# Nanobody edits against a Vibrio GIN domain protein

The target is a putative auto-transporter adhesin head GIN domain-containing protein from Vibrio.

Target sequence: MVARGESSGSVKGVNKELDALKYSCSNGKFEISTKAKVAIKDGYMFELANGSLTKLTLNGAQKVEITELAAKNFHLAVNGAGKSSLLGQVEHLSVSLNGAAQVDASALESQTGKVKVNGSGLVRLNVSSELNAKVNGSGRIEYIGEPKSLEAKVNGVGSISLMQ

Starting nanobody, numbered sequentially: QVQLQESGGGLVQAGGSLRLSCAVSGISEVIRVMYWYRQAPGKQRELVAIITRGGRARYADSAKGRFTISRDNTKNTVYLQMDNLKPEDTAVYYCNALVNFEHYWGQGTQVTVSS

Co-folded model of the target and the binder:
């Protein structure tokens, strides 16, 4: 199955797991979910090359790579335990991670980042000017870059640190 | 299993050049991003350069204008050309590859720049 919007994309997975996939796309916003009754063993692999994408919501345990991000603002919401990788550049990145997922935006050049991790997940990001980061629980936020403004708050046993 | 092997480090006089290489083996998936990091004695590891699958490169401020990252996707190899080297570039240089949502590190190669 190939997910298409204003740009091209592809989806890889086993046939049985592909049938459990739900998605919607409109006006630069994309949402991917899995059906609640299906155990996903290997997950889905999405490759999206969509420079106009401004929002992505991932519900479940998907594996997603987004290349060629170029929006002014980009928001990623992850609810579950999937893995995602974001590449490109944006001015303002916002990430909300609820659960145990992993988000790697270390190759997404961002001027500002606003990141909230609720649970035990991991967000990596690359910021040049400003980082506002919050961890509630045992999760981690790791960053690269030398932001001039860094606001970091950890409620729990998690961490916010340079990527090692 | 994925393995990264750096080479090309060594001792060089200030103002000289070195070219580092990092070959990635044991891979059946696409390498999304390749990175060069360095760690000087007593310092935290820091990013030097990033190159994406499509060849788009970014540099830390300390490397801009002097270092060039490139990659050969047919050989799964990333390079770092380092010109006009300064004593403060002395560090262990590490290769990192993003493969299947995981980062893999090489063992590092020592670069020493003498005055």
């Amino acid at each position: 199955m190939v997910a298409r919007g204003e740009s091209s994309g592809s989806v890889k997975g086993v046939n049985k797991e592909l049938d459990a996939l739900k998605y919607s796309c409109s006006n630069g916003k994309f949402e991917i979910s899995t059906k609640a009754k299906v155990a996903i063993k290997d997950g889905y692999m999405f490759e999206l090359a969509n420079g106009s994408l401004t929002k992505l919501t991932l519900n479940g345990a998907q594996k997603v790579e987004i290349t060629e991000l170029a929006a002014k603002n980009f928001h990623l919401a992850v609810n579950g335990a999937g893995k995602s990788s974001l590449l490109g550049q944006v001015e303002h990145l916002s990430v909300s991670l609820n659960g145990a997922a992993q988000v790697d935006a270390s190759a997404l050049e961002s001027q500002t980042g606003k990141v909230k991790v609720n649970g035990s997940g991991l967000v990596r990001l690359n910021v040049s000017s400003e980082l506002n980061a919050k961890v509630n629980g045992s999760g981690r936020i790791e960053y690269i870059g030398e932001p001039k403004s860094l606001e970091a708050k950890v409620n729990g046993v998690g961490s916010i640190s340079l990527m090692q | 299993q994925v393995q990264l092997q750096e080479s090309g480090g060594g001792l060089v006089q200030a103002g000289g050049s070195l070219r580092l290489s990092c070959a990635v083996s044991g891979i059946s998936e696409v390498i999304r991003v390749m990175y060069w990091y360095r760690q000087a004695p007593g310092k935290q590891r820091e990013l030097v350069a990033i190159i994406t699958r499509g060849g788009r490169a970014r540099y830390a401020d300390s490397a801009k204008g002097r270092f060039t990252i490139s990659r050969d996707n047919t050989k799964n190899t990333v390079y770092l050309q380092m010109d006009n080297l300064k004593p403060e570039d002395t560090a262990v240089y590490y290769c990192n590859a993003l493969v299947n949502f995981e980062h893999y590190w090489g063992q590092g190669t020592q670069v020493t720049v003498s005055s």

All structures and binding changes are computed rather than measured, reflecting how a structure prediction model rates each variant's interface.

## Round 1: H103->Y

In the binder's CDR3, H103 hydrogen-bonds to target D104 and rests against D104, R124 and M163. With tyrosine, predicted binding is improved, and this variant becomes the parent for subsequent edits. Y103 keeps the D104 bond and the R124 contact. The pose shifts, bringing binder Y35, Y37 and I50 against target M163, Q164 and S106, respectively, so the gain may come partly from this reseating.

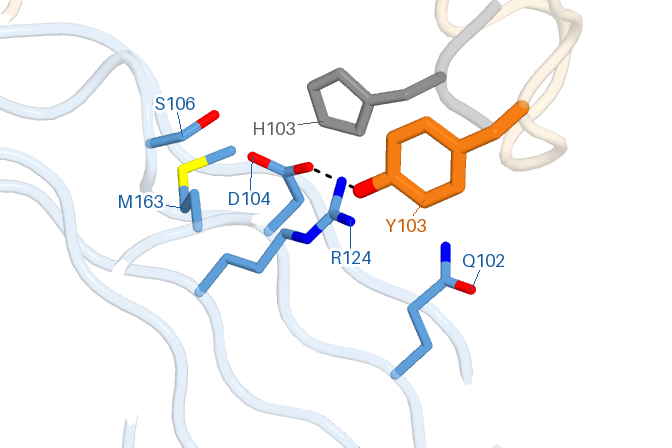
H103->Y near target D104, R124 and M163, with the old side chain gray, the new one orange and target residues blue. Only one of the repeated predictions is pictured each time, with dashes for its possible hydrogen bonds; the discussion ignores those that don't recur across predictions.

## Round 2: I50->M/F101->Y

Binder I50, in CDR2, touches target S106 and I144, while F101, in CDR3, lies against target M45, K63, V64, K83 and S84. The pair is strongly disfavored by the calculation and is dropped. No reliable pose emerges. A hydroxyl may fit poorly in the snug site around F101, but the methionine could also be responsible.

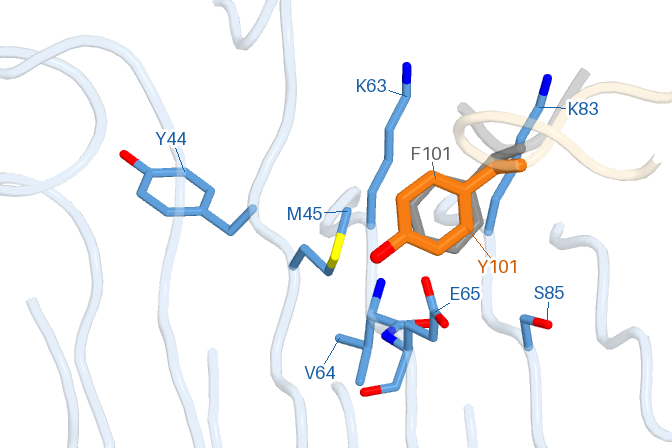
F101->Y near target M45, K63, V64 and K83.

## Round 3: R58->Y/Y103->R

CDR2 residue R58 forms a salt bridge with target E109, and binder Y103 contacts target D104 and R124. Predicted binding is sharply reduced, so the parent stays. The model cannot place this variant with confidence. Tyrosine cannot form the salt bridge, and an arginine at 103 might be repelled by target R124, though neither effect is isolated.

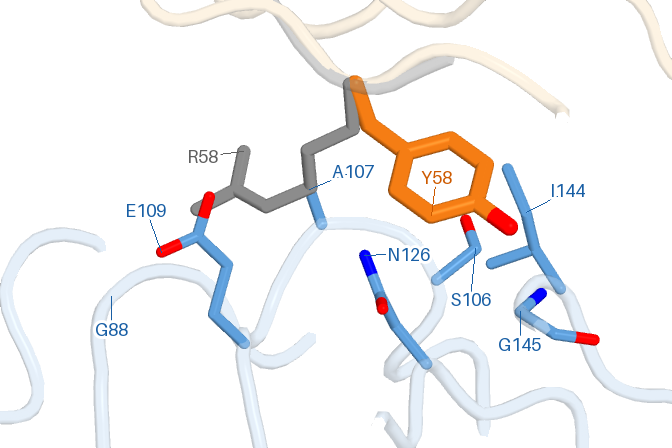
R58->Y, overlaid on the parent's pose, near target E109, N126 and I144.

## Round 4: I50->L/R53->K

Both edits fall in CDR2, where I50 touches target S106 and I144 and R53 has no stable partner. The variant is a better predicted binder and becomes the parent. L50 retains only the S106 contact, and K53 also lacks a stable partner. These contacts do not explain the gain.

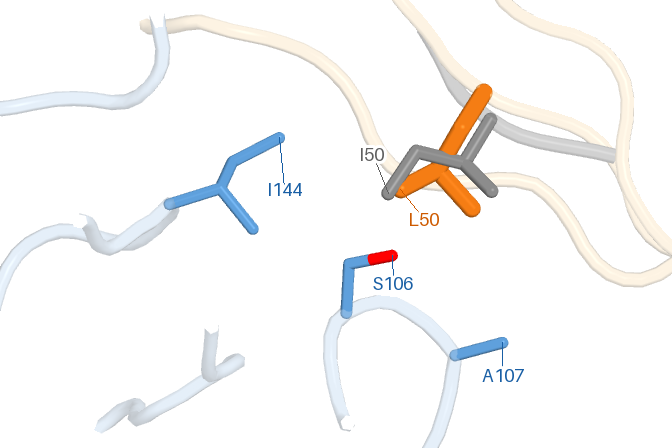
I50->L near target S106, A107 and I144.

## Round 5: L98->H/Y103->S

In CDR3, L98 rests against target D104, while Y103 hydrogen-bonds to target D104 and R124. The combination is predicted to be severely damaging and is discarded. Its pose is uncertain. Serine is probably too short to replace the tyrosine, and histidine makes position 98 more polar, so either could contribute.

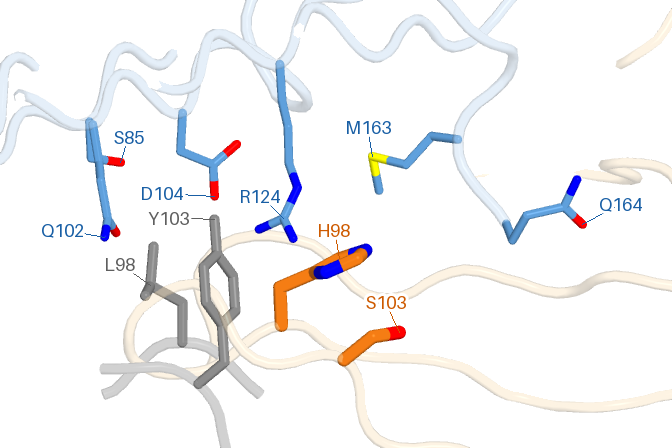
L98->H/Y103->S near target Q102, D104 and R124.

## Round 6: R58->S/N100->G

Binder R58 now hydrogen-bonds to target N126 and touches I144, whereas N100, in CDR3, makes no lasting contact. Predicted binding is essentially unchanged, and the parent is retained. S58 preserves the N126 bond, G100 stays unengaged, and binder L50 reaches target A107. Neither original side chain appears essential.

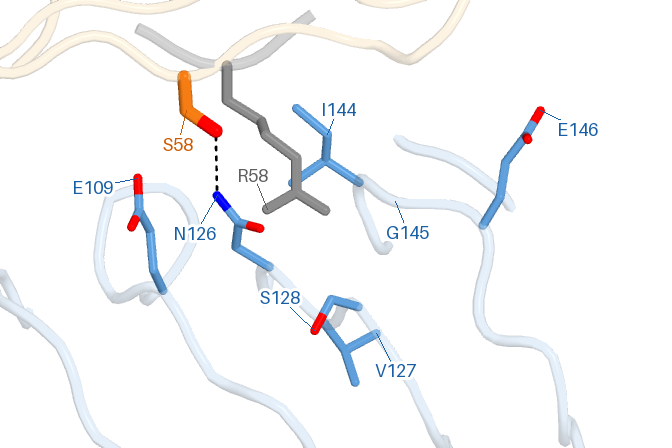
R58->S near target E109, N126 and I144.

## Round 7: R32->T

In CDR1, R32 forms salt bridges with target E47 and E65 and touches T67. Threonine is predicted to be tolerated, without a gain, so the parent stands. T32 hydrogen-bonds to target E65 and contacts L87, while binder K53 picks up a salt bridge to E65. These may offset the lost arginine bridges and the lost contacts of binder L47 with target M163.

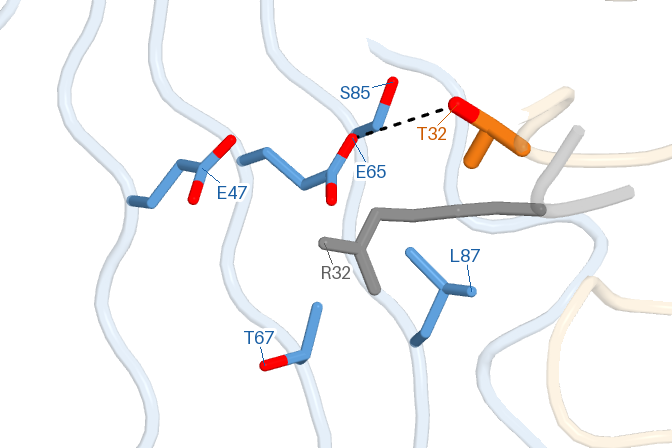
R32->T near target E47, E65 and L87.

## Round 8: T52->H

CDR2 residue T52 only grazes target A107. The histidine variant is predicted to bind worse and is set aside. H52 presses against target L87 and A107, and binder K53 bridges to E65, but binder Y103 loses its bond to R124. The larger, polar ring may sit awkwardly on this nonpolar patch despite the added contact.

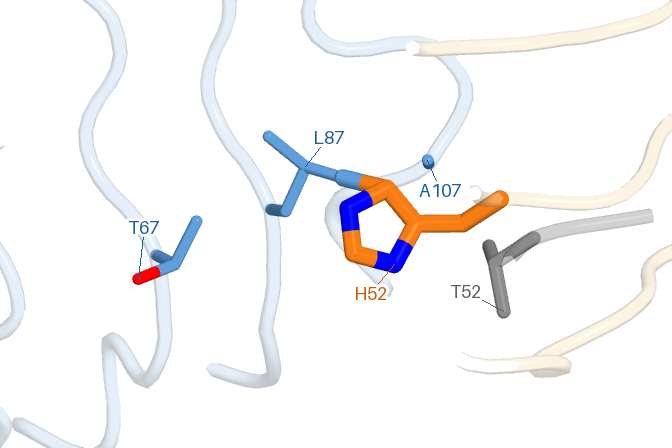
T52->H near target L87 and A107.

## Round 9: F101->Y/Y103->W

Binder F101 nestles among target M45, K63, V64, E65, K83 and S84, and Y103 bonds to target D104 and R124. The result is a much poorer predicted binder and is not kept. No dependable pose is found. Both rings grow, and tryptophan lacks the tyrosine's hydroxyl. The shared edit with round 2 casts suspicion on F101->Y without proving it responsible.

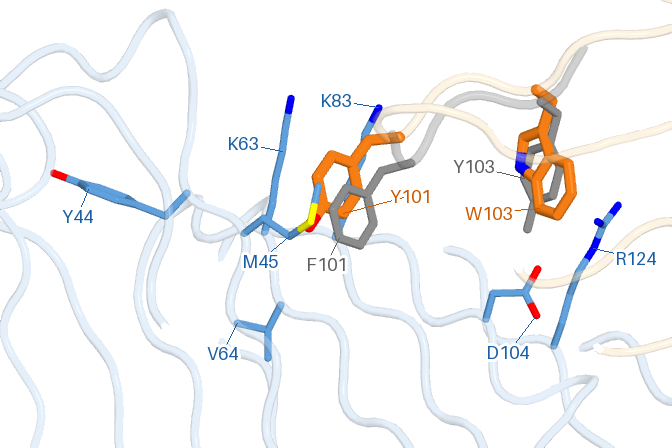
F101->Y/Y103->W, overlaid on the parent's pose, near target M45, K83, D104 and R124.

## Round 10: R56->K/N100->S

In CDR2, R56 touches target Q89 and forms a salt bridge with E109, while binder N100 has no regular partner. The calculation disfavors the pair, leaving the parent in place. Neither new residue holds a contact, and binder L47 loses its backbone bond to target M163, although binder K53 gains the E65 bridge. The lost interactions may matter, but the two edits cannot be separated.

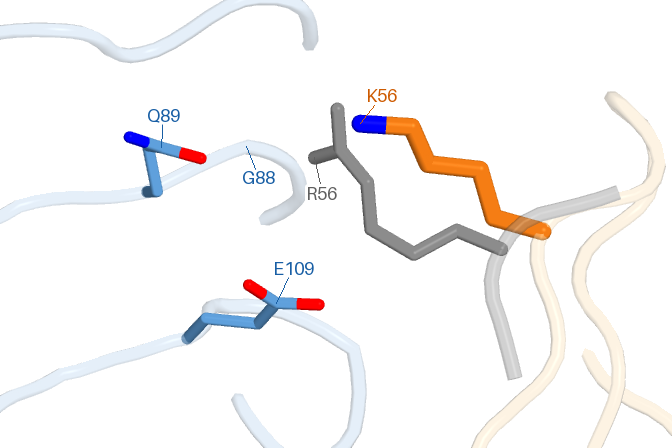
R56->K near target Q89 and E109.

## Round 11: R32->T/T52->S

Binder R32 bridges to target E47 and E65, and binder T52 brushes target A107. Together the edits are predicted to be advantageous, and both enter the new parent. T32 again meets target E65 and L87, while S52 lightly touches L87 and A107. Binder L50, K53 and R56 gain interactions with target A107, E65 and Q89, respectively, though Y103 loses its R124 bond. Because R32->T alone is neutral, the gain points to serine or the combination, perhaps through closer seating of CDR2.

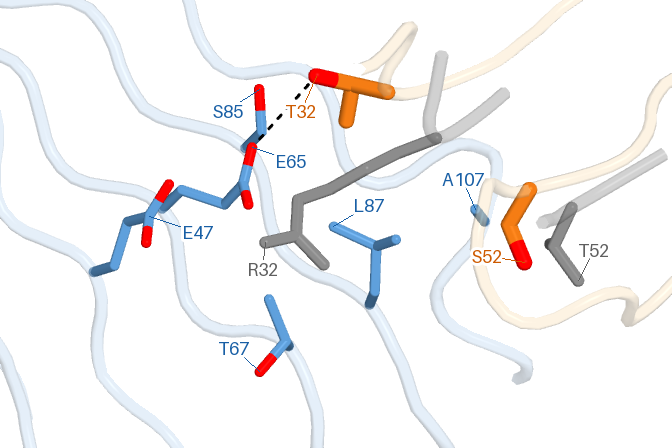
R32->T/T52->S near target E65, L87 and A107.

## Round 12: V33->T/L98->P

CDR1 residue V33 makes marginal contact with target S106 and A107, and binder L98 lies against target D104. Predicted binding is greatly reduced, and the parent is unchanged. The variant has no trustworthy pose. Proline could distort the base of CDR3 as well as remove the leucine contact, but threonine's share is unknown.

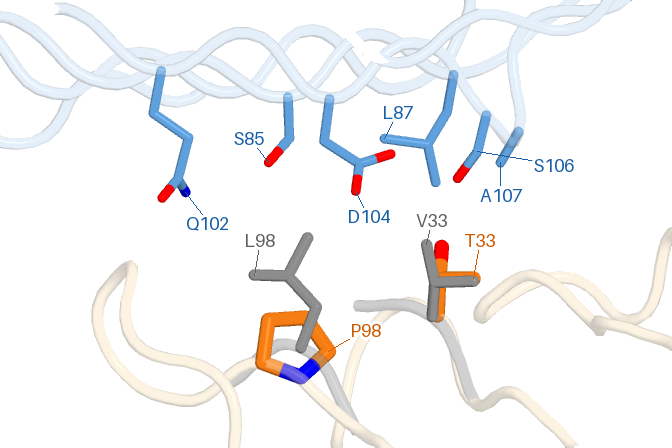
V33->T/L98->P, overlaid on the parent's pose, near target D104, S106 and A107.

## Round 13: R56->D

Binder R56 hydrogen-bonds to target Q89 and pairs with E109. The charge reversal is predicted to be tolerated but brings no gain and is not adopted. D56 makes no persistent contact. Instead, binder R58 leaves target N126 and I144 to bridge with E109, which plausibly compensates.

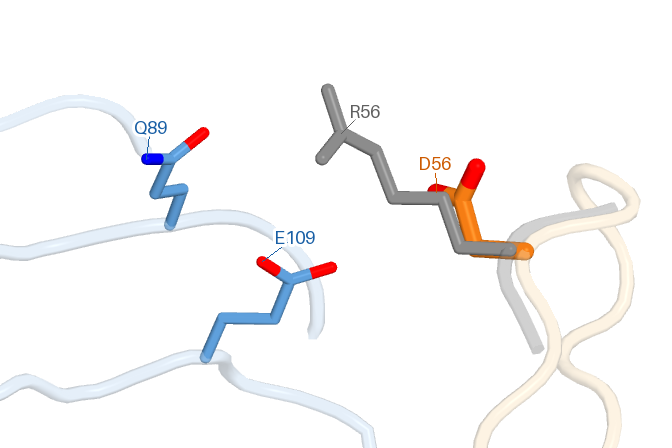
R56->D near target Q89 and E109.

## Round 14: L98->S

Binder L98 sits against target D104, a hydrogen-bond partner of binder Y103. With serine, the nanobody is predicted to bind far worse, so leucine stays. S98 has no stable contact, and binder L47 loses its hold on target M163. Leucine's nonpolar bulk probably supports the fit of the wider interface.

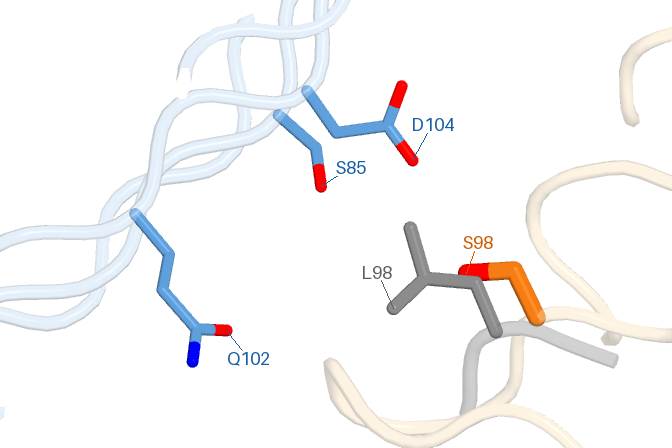
L98->S near target S85, Q102 and D104.

## Round 15: L98->K

Lysine replaces the same CDR3 leucine, which contacts the acidic target residue D104. The edit is strongly disfavored by the calculation and is not kept. K98 forms a salt bridge with D104 and a hydrogen bond with target S85, yet binder L47, R56 and R58 lose interactions with target M163, Q89 and I144, respectively. The new bonds apparently cannot repay the cost of burying a charge and losing leucine's shape.

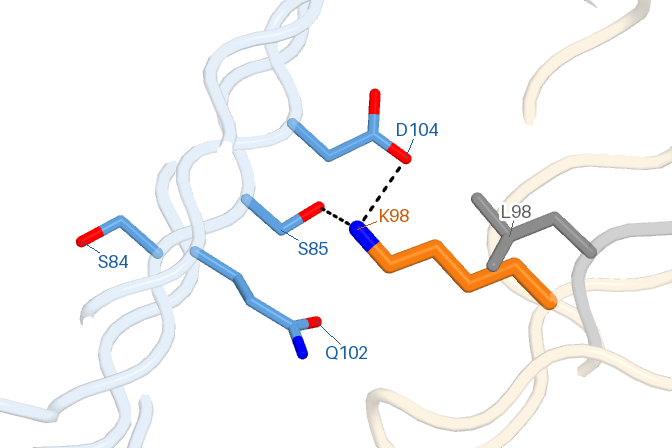
L98->K near target S85 and D104.

## Final design

The best design comes from round 11 and carries R32->T/I50->L/T52->S/R53->K/H103->Y. It is predicted to bind far better than the start, with a confidently modelled interface.

Final sequence: QVQLQESGGGLVQAGGSLRLSCAVSGISEVITVMYWYRQAPGKQRELVALISKGGRARYADSAKGRFTISRDNTKNTVYLQMDNLKPEDTAVYYCNALVNFEYYWGQGTQVTVSS

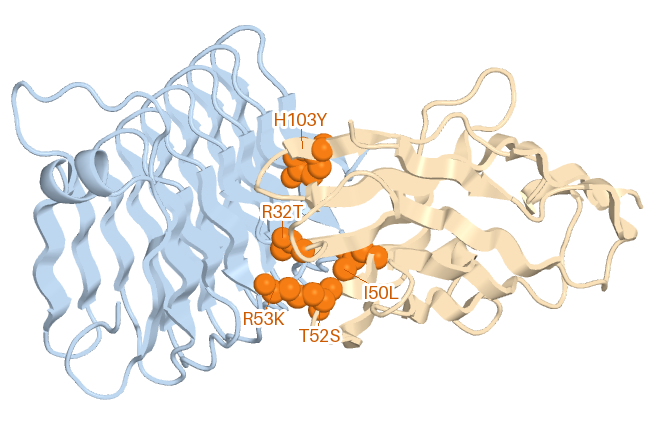
The final complex, with the target pale blue, the binder pale orange and side chains that differ from the start as orange spheres.

## What the predictions favor

In CDR3, the predictions favor nonpolar L98 against target D104, tyrosine at 103 between D104 and R124, and F101 in the site lined by target M45, K63, V64 and K83. Binder E102 adds a salt bridge to K83.

Near target L87 and A107, they favor small side chains, with T32 and S52 together, alongside aliphatic L50. Binder T32 and K53 supply polar partners for target E65, while an arginine at 56 or 58 can serve E109. Binder Y35 bonds to target D104 and S106, and framework residues Y37, Q44 and L47 engage the target's end at M163 and Q164.

The clearest edits to avoid are serine or lysine at 98 and histidine at 52. Tyrosine at 101 and arginine, serine or tryptophan at 103 are also suspect, although they appear only in paired edits.